Mutating a minibinder against a lipocalin-like protein

The target was a lipocalin-like domain-containing protein from Flavobacteriia.

Target sequence: MKKIIALGFVFILISCQSKPQEKDLPKMNGYWEIEEVEFPDGNKKVYQVNELIDLFELKNNKGFRTKVKAQLDGSFIKSEMKDAVEIVDSNDVVYLKTKSKYSKMVEKILKINDKELVIENETKIVYHYKKFIPYSKR

Starting binder sequence: NSNLSSVEIYELLFRMEKVFDGMVDILDELEEAGLKEEFKEVRESVEKSFGKVQQLMFRADAL

Every structure and binding outcome described here was computed rather than measured.

After F50Y/Q54E, in helix 2, the binder showed a predicted gain in affinity over the starting design. Binder Tyr50 kept the phenylalanine's contact with target Tyr102 and added a hydrogen bond to target Lys101. Binder Gln54 had hydrogen-bonded to Ser100 and the Tyr102 backbone in the same target loop; Glu54 also bonded to the backbone of Lys101 and Ser103. A carboxylate suits a run of backbone NH groups, which may explain the gain, although neither mutation was tested alone. This mutant became the incumbent, the best design so far and the base for further mutations.

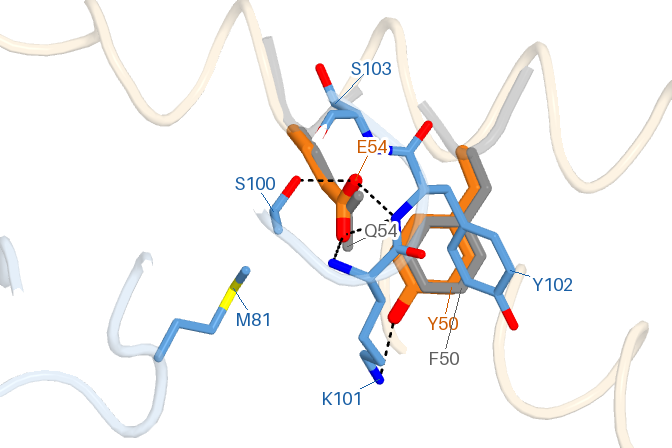
F50Y/Q54E, with old side chains in gray, new ones in orange, and target Met81 and Ser100 to Ser103 in blue. The close-ups each come from a single predicted structure, whose polar contacts are dashed; the discussion ignores those that don't recur across predictions.

The Y10W/Y50I mutant, modelled with the target, was seemingly a weaker binder than the incumbent. In binder helix 1, Trp10 still lay against target Leu52, Lys67 and Ser79 but lacked the tyrosine's hydrogen bond to Ser79. Binder Ile50 still touched target Tyr102, while binder positions 21, 50 and 54 all lost their links to target Lys101. Removing either hydroxyl could have contributed, and both tyrosines were retained.

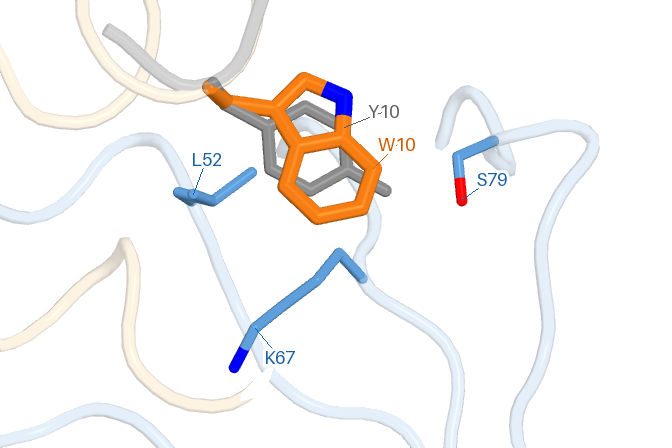
Y10W beside target Leu52, Lys67 and Ser79.

With D21T/E54K/L63H, binding was expected to fall far below the incumbent's. No reliable bound arrangement emerged, and the mutant was discarded. Previously, binder Asp21 had formed a salt bridge with target Lys101, and the backbone of the binder's terminal Leu63 had bonded to target Lys45. A likely liability was binder Lys54, which could not accept the target loop's hydrogen bonds as glutamate had, though its effect was not isolated.

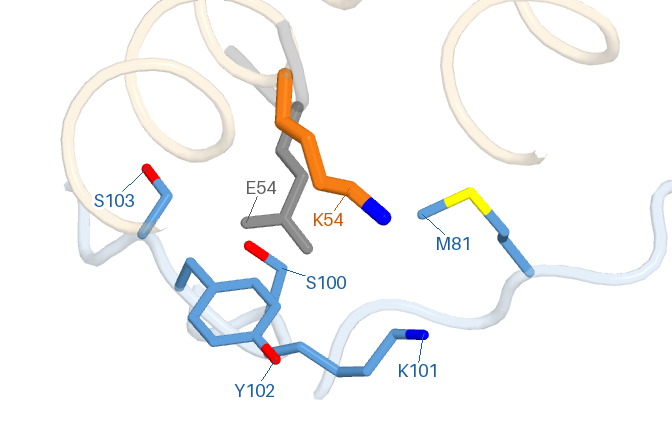
E54K laid onto the earlier design's pose, with target Met81 and Ser100 to Ser103.

E47S/F58D/A60G brought a large predicted loss in affinity and was also dropped. The mutant could not be placed on the target with confidence. In the incumbent, Glu47 touched target Tyr102, Ala60 only grazed the target, and Phe58, late in helix 2, nestled among target Arg65, Thr98, Met105 and Glu107. Replacing that ring with a small charged group was plausibly costly, and glycine may also have loosened the binder's tail.

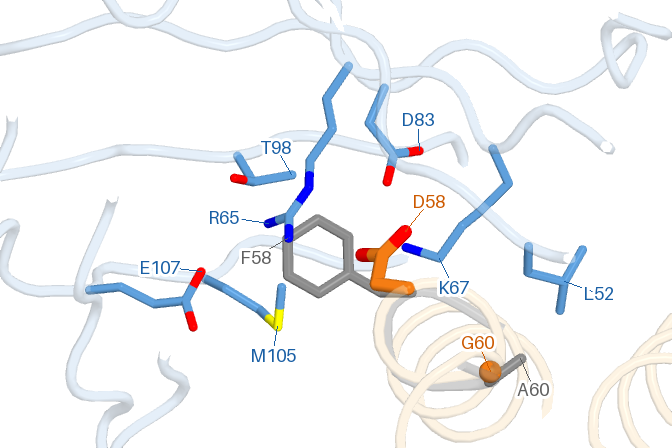
F58D/A60G with target Leu52, Arg65, Lys67, Thr98 and Met105.

Modelled in the complex, the Y10F mutant seemed to bind no differently from the incumbent. Binder Phe10 lost the hydrogen bond to target Ser79 but preserved the ring's contacts and reached target Met81. The hydroxyl therefore looked dispensable, which suggested that Y10W/Y50I had suffered from tryptophan's bulk or from the change at position 50. The incumbent kept Tyr10.

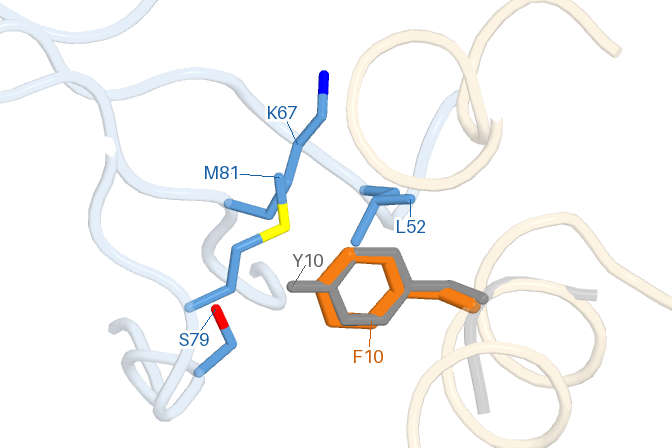
Y10F among target Leu52, Lys67, Ser79 and Met81.

Once E11K was introduced in helix 1, binding was expected to stay level with the incumbent's. Binder Glu11 had formed a salt bridge with target Lys69, whereas Lys11 found no lasting partner. Surface ion pairs often contribute little because water competes for both charges, as may have happened here. The mutation was not kept.

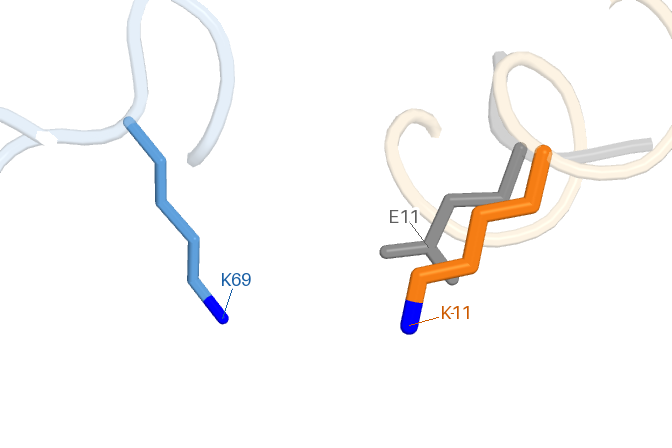
E11K and target Lys69.

After E17Y/F20L/D61S, predicted affinity was on a par with the incumbent's. In binder helix 1, Tyr17 leaned on target Met81, which glutamate had only brushed, and position 20 still had no stable target contact. In the binder's tail, Asp61 had touched target Ile34 and Leu52 and paired with target Lys67, but lay near the like charge of target Asp54. Ser61 kept the Leu52 contact and bonded through its backbone to target Asn50. Lost attraction and relieved repulsion may have cancelled, and the incumbent stood.

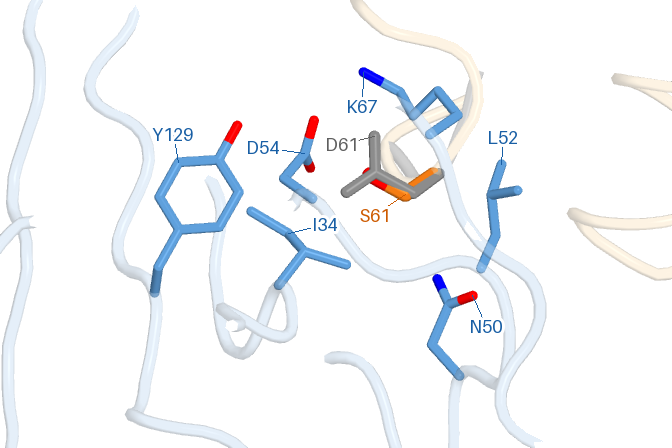
D61S near target Ile34, Asn50, Leu52, Asp54 and Lys67.

The modelled D21E mutant appeared neither stronger nor weaker as a binder. Binder Glu21, in helix 1, preserved the aspartate's salt bridge with target Lys101. The flexible lysine presumably accommodated either length of acid, and Asp21 stayed.

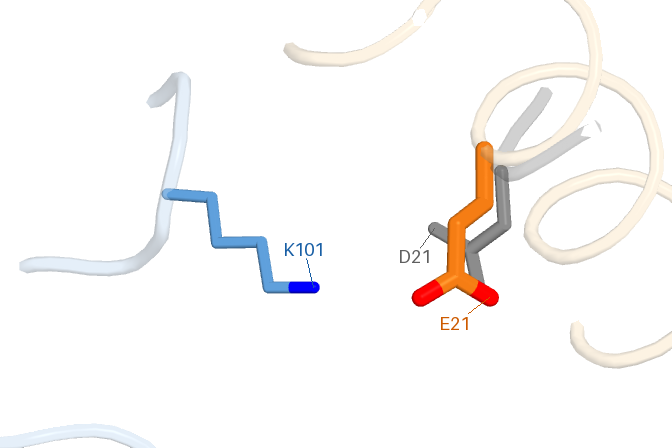
D21E and target Lys101.

With D61Q, binding was again expected to hold level. Binder Gln61 hydrogen-bonded to target Asp54 and touched target Ile34, Leu52 and Lys67, but gave up the salt bridge to that lysine. This single mutation indicated that a negative charge at position 61 offered little net benefit. It was not carried forward.

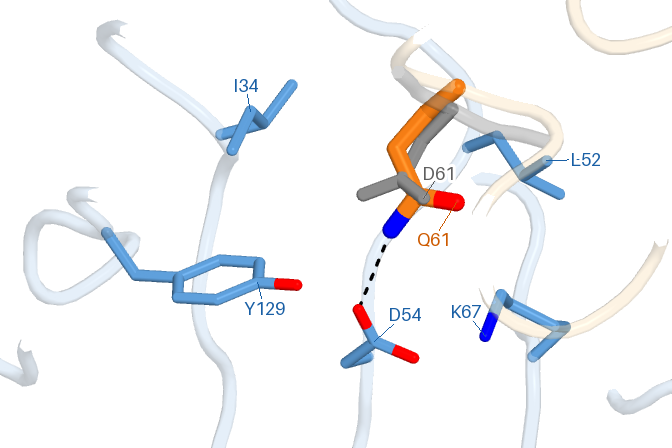
D61Q among target Ile34, Leu52, Asp54 and Lys67.

After Y10D/A62E/L63S, the binder showed a predicted loss in affinity. Binder Asp10 reached only target Leu52, forfeiting the ring's contacts with target Lys67 and Ser79. In the tail, binder Glu62 gained a hydrogen bond to target Tyr129, but lost alanine's contact with target Tyr127 and brought negative charge near target Asp54. Binder Ser63 preserved the backbone bond to target Lys45. Lost packing and charge repulsion were both plausible causes, and the mutant was set aside.

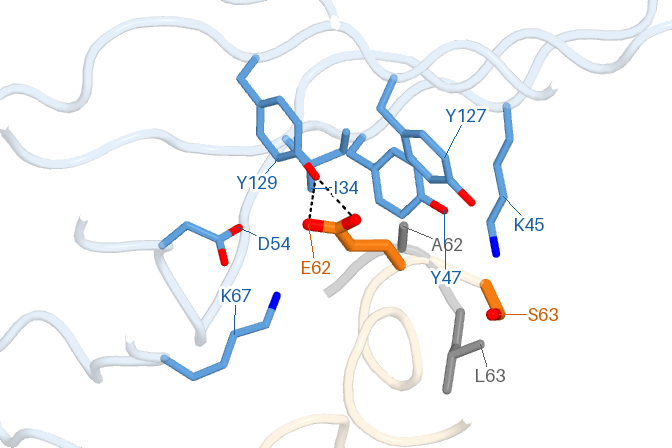
A62E/L63S with target Lys45, Tyr47, Asp54, Tyr127 and Tyr129.

The F58I mutant, modelled with the target, was seemingly a stronger binder and became the incumbent. Binder Ile58 kept the backbone hydrogen bond to target Lys67 and the contact with target Met105, while trading target Arg65, Thr98 and Glu107 for Asp83. Those contacts did not readily explain the gain. A compact aliphatic side chain may simply have fitted these target strands more comfortably than a rigid ring.

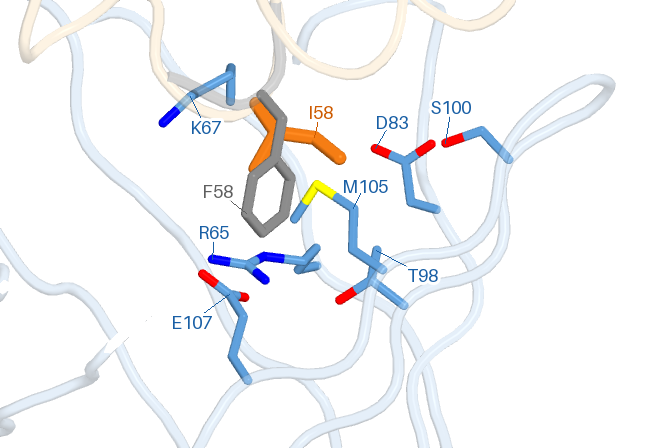
F58I amid target Arg65, Lys67, Asp83, Thr98, Met105 and Glu107.

Once F14V/E17R/Q55L was added, binding was expected to increase, making this mutant the incumbent. In binder helix 1, Val14 lost the phenylalanine's contact with target Met81, while the long Arg17 settled against that methionine. In binder helix 2, Leu55 touched target Ser103 and Met105, as glutamine had. A nonpolar partner probably suited Met105 better, although the credit could not be divided among the mutations. The salt bridge from binder Asp21 to target Lys101 disappeared, suggesting that it was inessential.

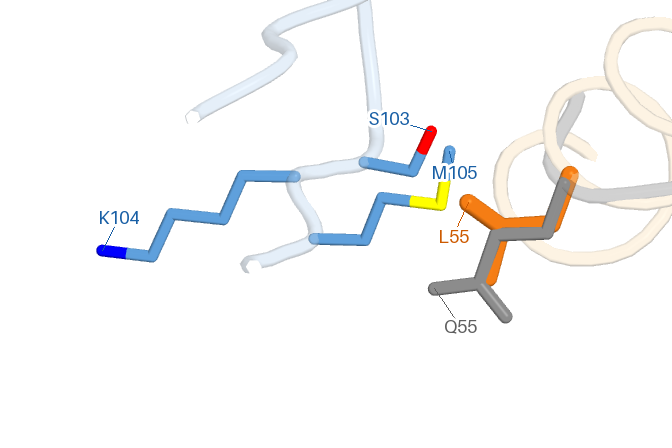
Q55L beside target Ser103, Lys104 and Met105.

E8D/D61P/A62Q led to a predicted loss in affinity and was not retained. Binder position 8 had no persistent target contact with either acid. Binder Pro61 touched only target Leu52, and Gln62 spread across target Ile34, Val37, Tyr47 and Tyr127 but lost alanine's backbone bond to Tyr47. Binder Arg59 also lost its hydrogen bond to target Tyr127. The larger residue at 62, perhaps together with proline, may have displaced the tail.

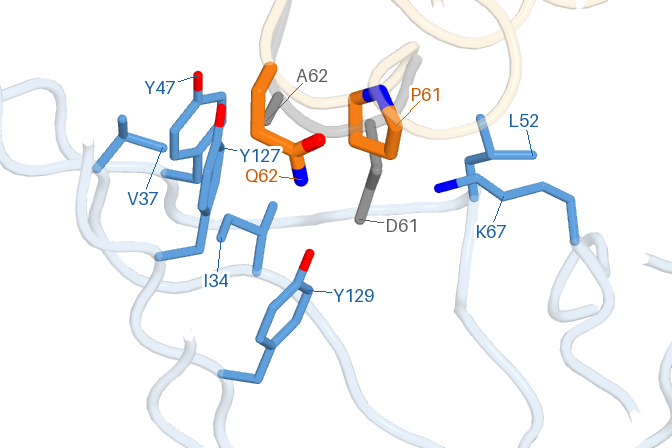
D61P/A62Q with target Ile34, Val37, Tyr47, Leu52 and Tyr127.

When modelled, the Y10R/E11R/E54R mutant seemed a far weaker binder and was rejected. It yielded no trustworthy complex, so only the old contacts offered clues. The mutations removed the binder's Tyr10 ring and loop-binding Glu54, and put positive charges at positions that had faced target Lys67, Lys69 and Lys101. Since E11K had been tolerated, positions 10 and 54 were the likelier sources of the loss.

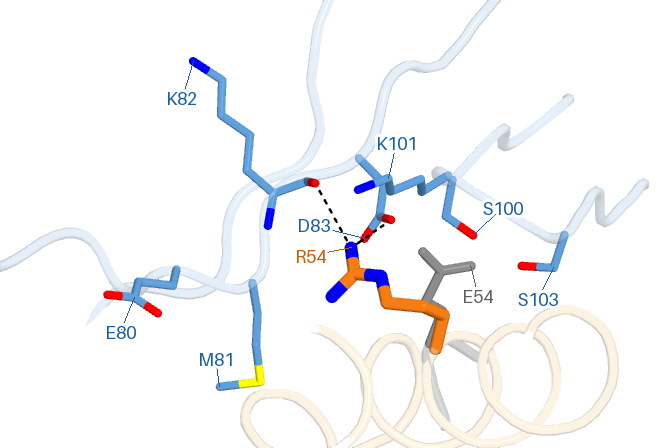
E54R with target Met81, Asp83, Ser100, Lys101 and Ser103.

With M57L/I58L/D61P, binding was expected to rise, and the mutant became the incumbent. Binder Leu57 gave up methionine's contact with target Met81 and merely skimmed target Lys67. Binder Leu58 kept isoleucine's contacts and extended to target Arg65 and Thr98. Binder Pro61, free of aspartate's competing charge interactions, rested against target Ile34, Asn50 and Leu52, and the backbone of binder Ala60 bonded to target Lys67. Proline had now appeared in both a loss and a gain, so its value may have depended on its neighbours, or the other mutations may have decided both results.

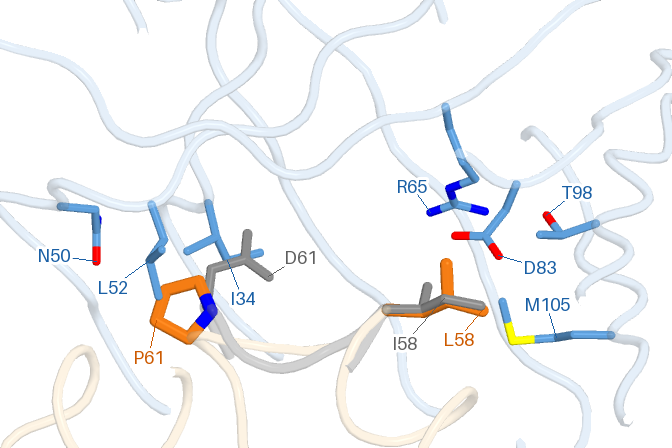
I58L/D61P with target Ile34, Asn50, Leu52, Arg65, Asp83, Thr98 and Met105.

After K18S/E47K/L55I, the binder showed predicted parity in affinity with the incumbent, which remained in place. In helix 1, binder Ser18 lost only lysine's glancing contact with target Glu80. In helix 2, binder Lys47 still lay against target Tyr102 despite the charge reversal, and binder Ile55 met target Ser103 and Met105 as leucine had. Preserved packing probably accounted for the similar result.

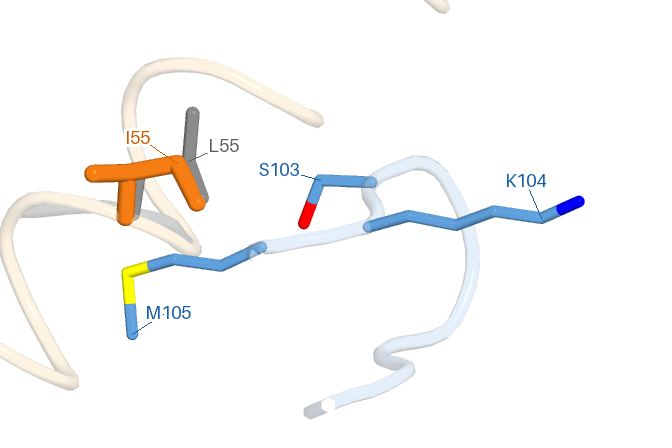
L55I beside target Ser103, Lys104 and Met105.

The best design overall was thus the M57L/I58L/D61P mutant, which differed from the start by F14V/E17R/F50Y/Q54E/Q55L/M57L/F58L/D61P. It was predicted to bind far better than the starting design, with a confidently modelled interface.

Final binder sequence: NSNLSSVEIYELLVRMRKVFDGMVDILDELEEAGLKEEFKEVRESVEKSYGKVELLLLRAPAL

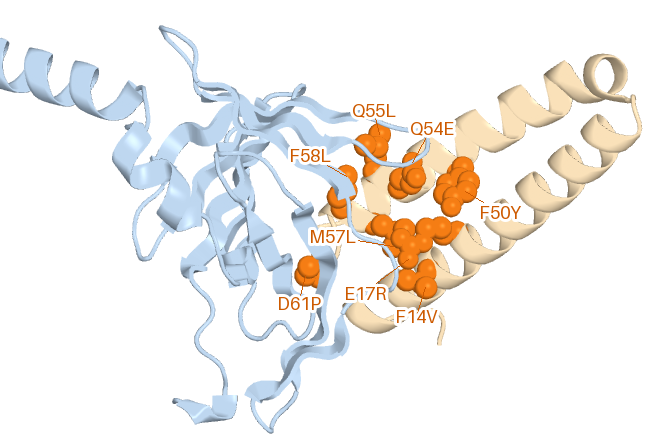
The whole final complex, with the target in pale blue, the binder in pale orange, and side chains that differ from the start as orange spheres.

Against the target loop from Ser100 to Ser103, the predictions favored glutamate at binder position 54 to accept backbone hydrogen bonds, together with tyrosine at 50 beside target Tyr102. Around target Met105, they favored leucine or isoleucine at binder positions 55 and 58, with F58I the only gain traced to a single mutation. Binder position 10 was best served by tyrosine or phenylalanine against target Leu52 and Lys67. In the binder's tail, the favored arrangement combined backbone bonds to target Lys45 and Lys67 with Pro61 and a small Ala62 against target Tyr47 and Tyr127, although position 61 tolerated several side chains.

The predictions disfavored positive charge at binder position 54, aspartate at 58, charged residues at 10 and larger polar residues at 62, though each was seen only alongside other mutations. Adjusting the salt bridges at binder positions 11, 21 and 61 made little predicted difference, so the modelled interface appeared to depend more on backbone hydrogen bonds and well-fitted nonpolar side chains.